# A nanobody against a DUF3908 family protein

Our target was a DUF3908 family protein from Bacillales.

Target sequence: MEITYSEFLEGMKRLGFYNSDIEDQYYSLNDIVDESKILHFYPKNYLFKDKPFNEAQIFLFEKEKIRIISFLEGGYVSIINRTLNTVLRVELLHKNRGSSSLTLYFDDGDTYFLDSKLDSVSHNFKLQEVILAIYKYL

Starting nanobody: QLQLVESGGGLVQAGGSMRLSCAASGFISDYVLGWHRQAPGKQRELVAKIDGDDIFYDDSVKGRFTISRDNTKNTVYLQMNSLKVEDTAVYYCAARNREERPREIYWGQGTQVTVSS

Folding the sequences together gives this model.
């Protein structure tokens, strides 16, 4: 399975047939996100069998900004836009044929942590590839 | 209460084509329409969905199946091409009003599709 924004949206379309919050959130993303501008996609709390969709968080890396999107109760989406020039420090921990993690430090004290092993049950190597691509982009 | 009746199922050889129809007892213009299928021993799964111009296909049928609707005939269709043995299932038409809360899904009785090798 490819780990892309397009595949994430297809999952939302499937779930949205049964769940009106997810359906509303899917259409809200279509209003706000231009898929053609996404350079890298990274999901958290999504690649698990036992986590509800409202725990999911996705990162969209675009040319000049990072969008951090959460899916809230009541059908709302939360979108935080971080301009790339507000990233103060990036820390990569990488082991070939192991796992990778990436920590983003922002100028307001916020941090975000991406970890190929901790962010999925069975997609470590695919997430590792995404983490390395994000690191090289930043 | 919307009634849905599927037709067009039957036996087809692998590689063949089949078209399913679902006639509704009332106007379908305000509904999200879908086709589900249930193979022996498996859970019922969404195969295709149409909501206005927005269409979903399950990965297992992309490029082979086409959902369409005719609001003037209150009918939804599933064109199935390049059929495979694993497409063998009972196919159900489903509808739900886009605006209705709480959500209620109306189901047809199902039509059997059997794909022989």

Every structure and binding effect here was computed, and none was measured.

## Beside the target's tyrosines

We began with D54E and R98F in the binder, numbering sequentially along each chain. In the modelled complex, this variant bound far less favorably than the reference, meaning the best design so far, here the starting nanobody. Binder D54, in CDR2, had formed a salt bridge with target K13 and hydrogen bonds with target Y26 and Y27, while R98, in CDR3, had no lasting contact. Glutamate keeps the charge but reaches further, which may have spoiled the fit. The variant could not be placed reliably, though, and either change could have been responsible.

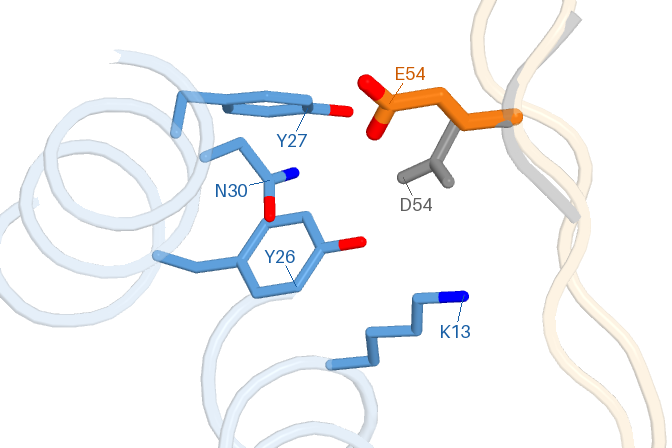
D54E laid onto the earlier pose near target K13, Y26 and Y27, with the old side chain gray, the new one orange and target residues blue. Throughout, dashed lines are the polar contacts of just the one model drawn; the text goes by what most predictions agree on, which may be fewer bonds.

When the binder took on D54I and I105Y, the predicted result was a large loss of binding. Isoleucine could supply neither the charge nor the hydrogen bonds of the D54 side chain. Over in CDR3, I105 had rested against target F17 and Y18, where a tyrosine may have been too bulky. With no dependable pose, both explanations remained inferences.

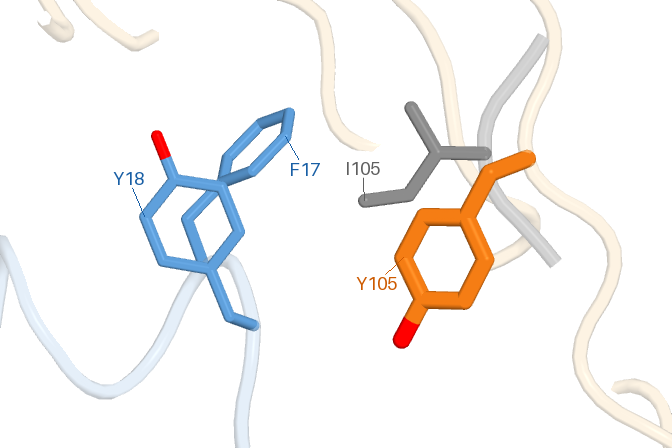
I105Y laid onto the earlier pose, with target F17 and Y18.

Now consider R101Q with I105F. Relative to the reference, the computed affinity was sharply lowered, and again no clear binding mode emerged. Binder R101, in CDR3, had lain against target S20 and made a salt bridge with target D24, which neutral glutamine could not reproduce. Position 105 had also received another aromatic ring, so lost charge and crowding were both plausible causes.

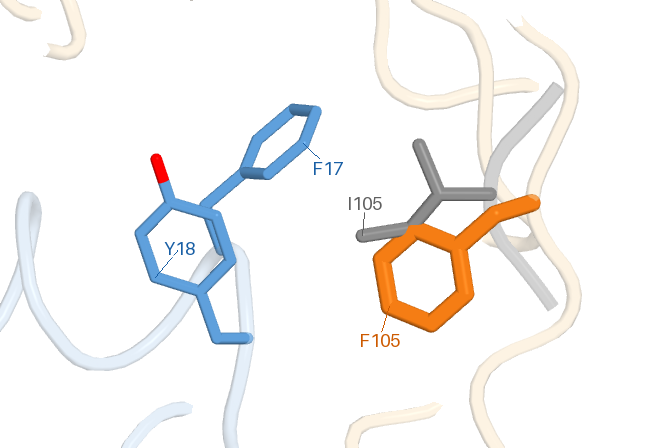
I105F superimposed on the earlier pose beside target F17 and Y18.

## CDR2 and target K13

The next round paired K49Y with D51I, both in CDR2, and these changes decreased the binder's predicted affinity. Locally, things looked reasonable. The tyrosine kept the lysine's hydrogen bond to the backbone of target K13 and its contact with target F17, and also leaned on K13. The isoleucine removed a negative charge beside target E23 and packed against that residue, but gave up a hydrogen bond to target Y27.

Nearby, however, binder D54 lost its salt bridge to K13 and its hold on target Y26. It settled against Y27, and binder R98 gained a salt bridge to E23, but these gains apparently did not cover the losses.

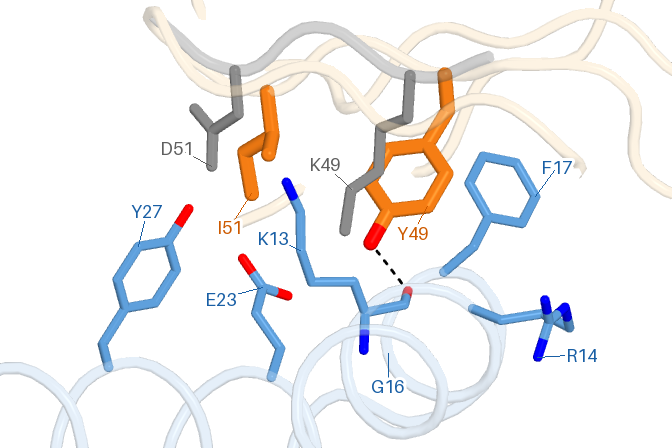
K49Y and D51I, with target K13, F17, E23 and Y27.

Judged against the reference, K49M with R101N conferred greatly diminished binding in the prediction, and the complex was left uncertain. Methionine is roughly as long as lysine, but has no amino group to offer the backbone of target K13. Asparagine could not replace arginine's salt bridge to target D24. Each change also removed a positive charge facing a rather acidic surface, which probably contributed. The starting design was still our reference.

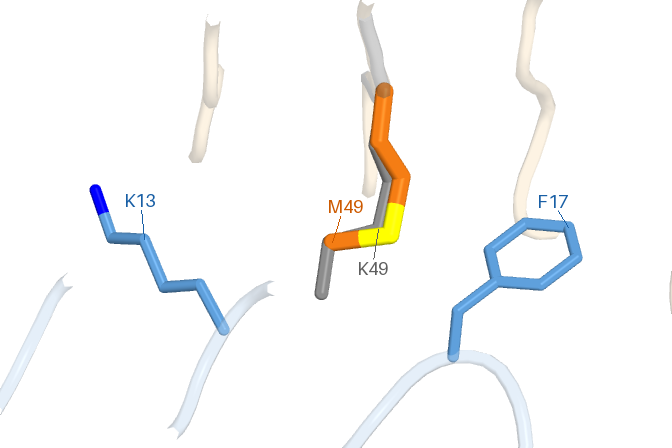
K49M laid onto the earlier pose near target K13 and F17.

## Around target S20 and E23

The binder bearing E99Y and R103N, both in CDR3, was predicted to stick to the target better than the reference. R103 had hydrogen bonded to the backbone of target G16, touched S20 and formed a salt bridge with E23. The shorter asparagine exchanged these for hydrogen bonds to the backbone and side chain of S20. Elsewhere, binder H36, D54 and R96 gained packing against target Y18, Y27 and S20 respectively, although D54 let go of Y26.

So a design could give up a salt bridge and still come out ahead, perhaps because a compact amide suited the small, polar serine. Position 99 had no steady contact before or after, but removing its negative charge may have helped too. Both changes were carried forward into the new reference.

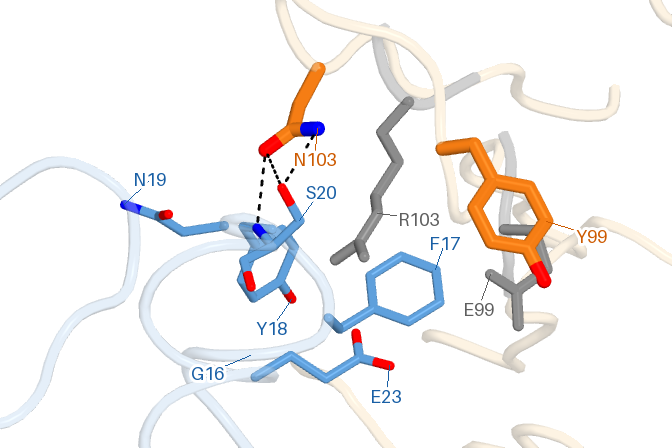
R103N and E99Y, with target G16 through S20 and E23.

Then came D51N and I55P, in CDR2. In the modelled complex, this variant bound more favorably than the reference. Binder D51 had hydrogen bonded to target Y27 at the price of sitting near another acid, target E23. Asparagine, almost the same shape but neutral, kept the bond to Y27 and added one to E23.

Proline preserved the backbone hydrogen bond from position 55 to target K13 and may have stiffened the loop. Binder K49 also gained packing against K13, and R101 a salt bridge with target D21. Relief of repulsion was an appealing explanation, though the changes were not tested separately. Both joined the reference.

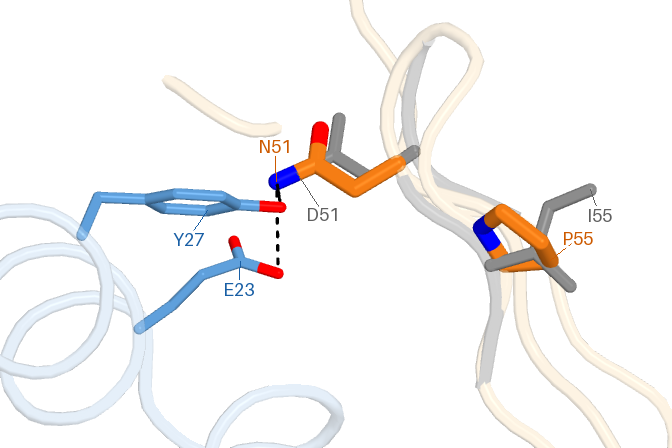
D51N and I55P, with target E23 and Y27.

Giving this binder K49E and N103I resulted in a large predicted loss of binding, with no trustworthy pose. In the reference, K49 now had a salt bridge to target E23 alongside its contacts with K13 and F17, so glutamate would presumably have met repulsion. Isoleucine at 103, meanwhile, had no polar group to hydrogen bond with target S20.

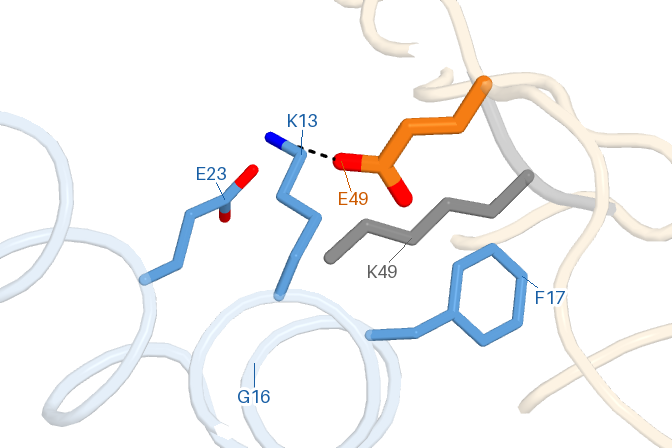
K49E among target K13, G16, F17 and E23.

Take R101H and N103Y next. The expected affinity fell far below that of the reference, and this time we could see what had gone. R101 had engaged target S20, D21 and D24, whereas the shorter, largely neutral histidine found no stable partner. Tyrosine at 103 lay against target N19 and lost the asparagine's bonds to S20. Together, the changes stripped away much of CDR3's polar grip.

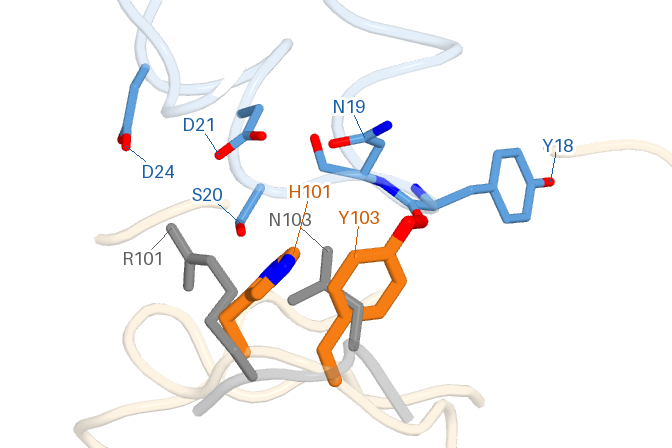
N103Y and R101H, with target N19, S20, D21 and D24.

## Around target F17

Within the binder, V32L and R96H greatly decreased the computed affinity. V32, in CDR1, and R96, in CDR3, had both pressed against target F17. The arginine had also hydrogen bonded to the backbones of target G16 and F17 and paired with E23. Histidine was unlikely to span those partners, and leucine may have crowded the ring, but the variant's placement was too uncertain to tell.

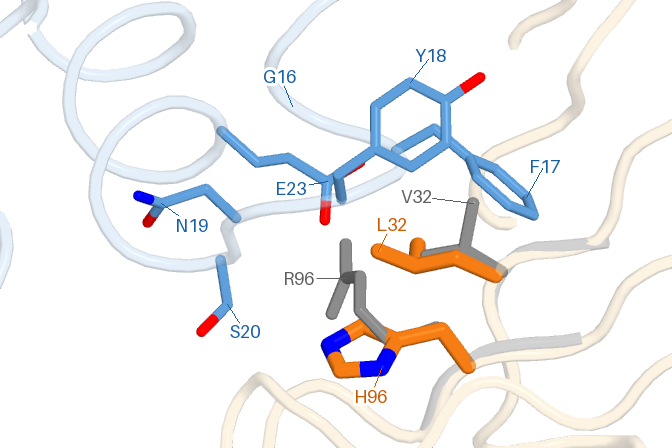
R96H and V32L laid onto the earlier pose, with target G16, F17, S20 and E23.

Compared with the reference, L33R and I105L conferred diminished binding in the model. Position 33, in CDR1, only grazed target F17 with either side chain, and leucine at 105 met target F17 and Y18 as isoleucine had. Binder R96 and R98 even gained hydrogen bonds to target S20. The contacts did not explain this result.

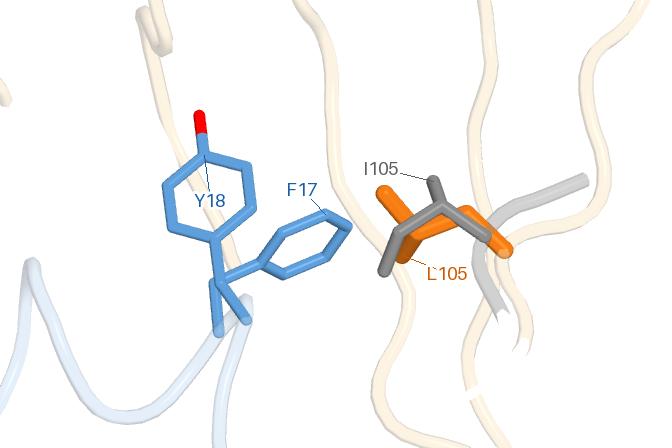
I105L beside target F17 and Y18.

## Across CDR2 and CDR3

The binder carrying N51V and F56Q was predicted to hold the target far less well than the reference. Valine still touched target E23 and Y27, but could not hydrogen bond to them. The ring of F56 had stretched across target E10, K13 and R14, whose side chains offer nonpolar stems beneath their charged tips. Of these, glutamine kept only K13, while adding a hydrogen bond to Y27.

The neighbors suffered as well. Binder L46 parted from R14, K49 stopped packing against K13, and P55 lost its backbone hydrogen bond, suggesting that this whole side of the interface had loosened.

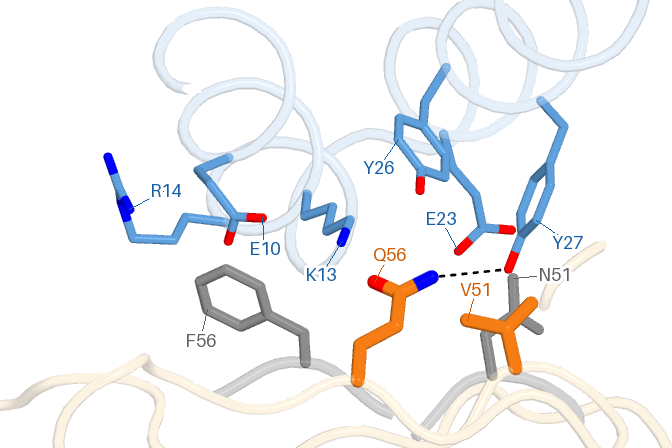
F56Q and N51V, with target E10, K13, R14, E23 and Y27.

Another round combined K49D with N103S. In the calculations, this variant bound far less favorably than the reference and adopted no convincing pose. Like glutamate earlier, aspartate put an acid where lysine had paired with target E23. Serine kept position 103 polar, but may have been too short to reproduce the bonds to target S20.

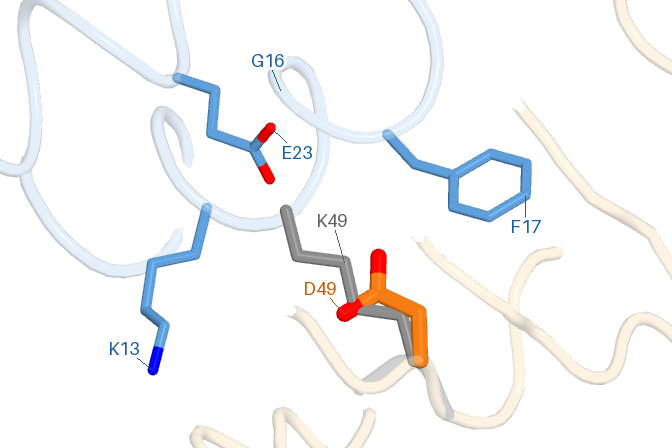
K49D superimposed on the earlier pose, with target K13, F17 and E23.

When the binder acquired A94Y and R98T in CDR3, the result was a steep loss of predicted binding. Little A94 had sat directly against target F17, while R98 had only brushed target S20. A clash between tyrosine and F17 seemed the likelier cause, although there was no reliable structure in which to check it.

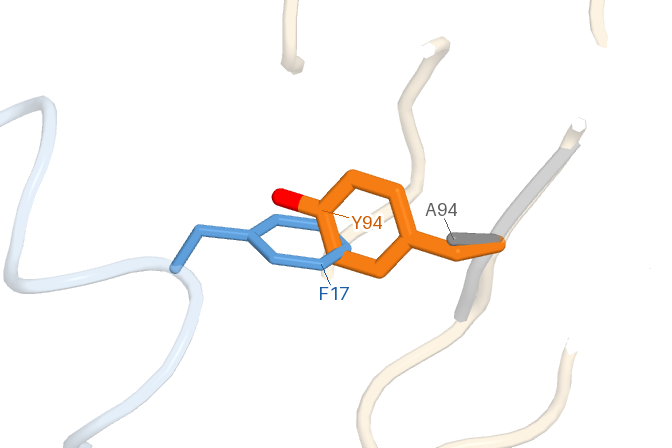
A94Y laid onto the earlier pose next to target F17.

Consider, then, K49L with D54S. Relative to the reference, the modelled affinity was greatly lowered, and the binding geometry was unresolved. Leucine might still have touched target F17, but could not make lysine's hydrogen bond to target K13 or its salt bridge to E23. Serine lacked the charge with which D54 had held K13. CDR2 seemed to depend on at least some of these polar links.

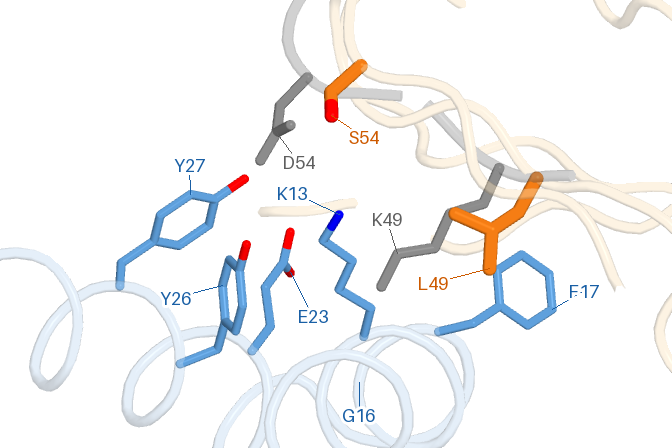
K49L and D54S, with target K13, F17, E23 and Y27.

The changes P55I and E100S decreased the binder's predicted affinity. Restoring the original isoleucine kept the backbone hydrogen bond to target K13, but binder K49 no longer packed against K13, and F56 drew away from target E10. Position 100 went from no steady contact to a glancing one with target S20. This fitted the idea that proline helped position its neighbors, though the serine could have played a part.

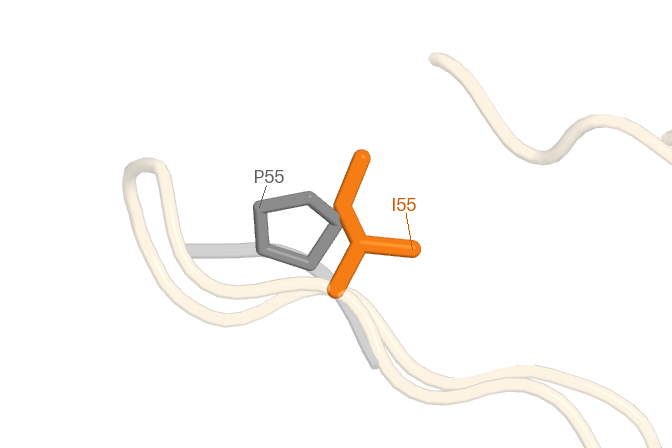
P55I, with no target residue close enough to be drawn.

## The whole interface

The best design overall carried D51N, I55P, E99Y and R103N. It was predicted to bind far better than the starting nanobody, and its interface was modelled with confidence.

Final nanobody: QLQLVESGGGLVQAGGSMRLSCAASGFISDYVLGWHRQAPGKQRELVAKINGDDPFYDDSVKGRFTISRDNTKNTVYLQMNSLKVEDTAVYYCAARNRYERPNEIYWGQGTQVTVSS

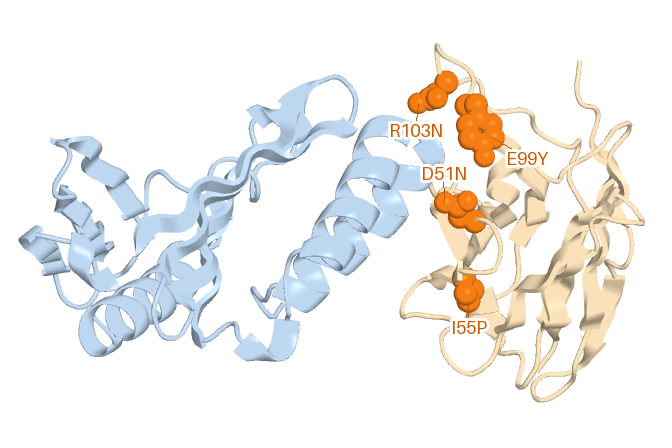
The whole final complex, with the target pale blue, the binder pale orange and side chains that differ from the start as orange spheres.

So what did this target want from a binder? The predictions favored a close fit around target F17, supplied by binder V32, A94, R96 and I105 together with framework H36 and L46. That meant staying small at 32 and 94 and keeping isoleucine at 105. Alongside, they favored aromatic F56 lying across target E10, K13 and R14. Binder D58 and K62 added salt bridges to R14 and E10, but like H36 and L46 they were never varied.

Around that core, the predictions favored matched charges: long, positive K49 and R96 toward target E23, R101 toward target D21 and D24, and short, acidic D54 toward target K13. They also favored compact, neutral amides at binder 51, facing target E23 and Y27, and at 103, facing target S20, accompanied by proline at 55 and tyrosine at 99.

They argued against acids beside target E23, extra bulk around F17, and hydrophobic replacements for side chains that made hydrogen bonds. Because every round changed two positions at once, each single-residue preference remained an inference.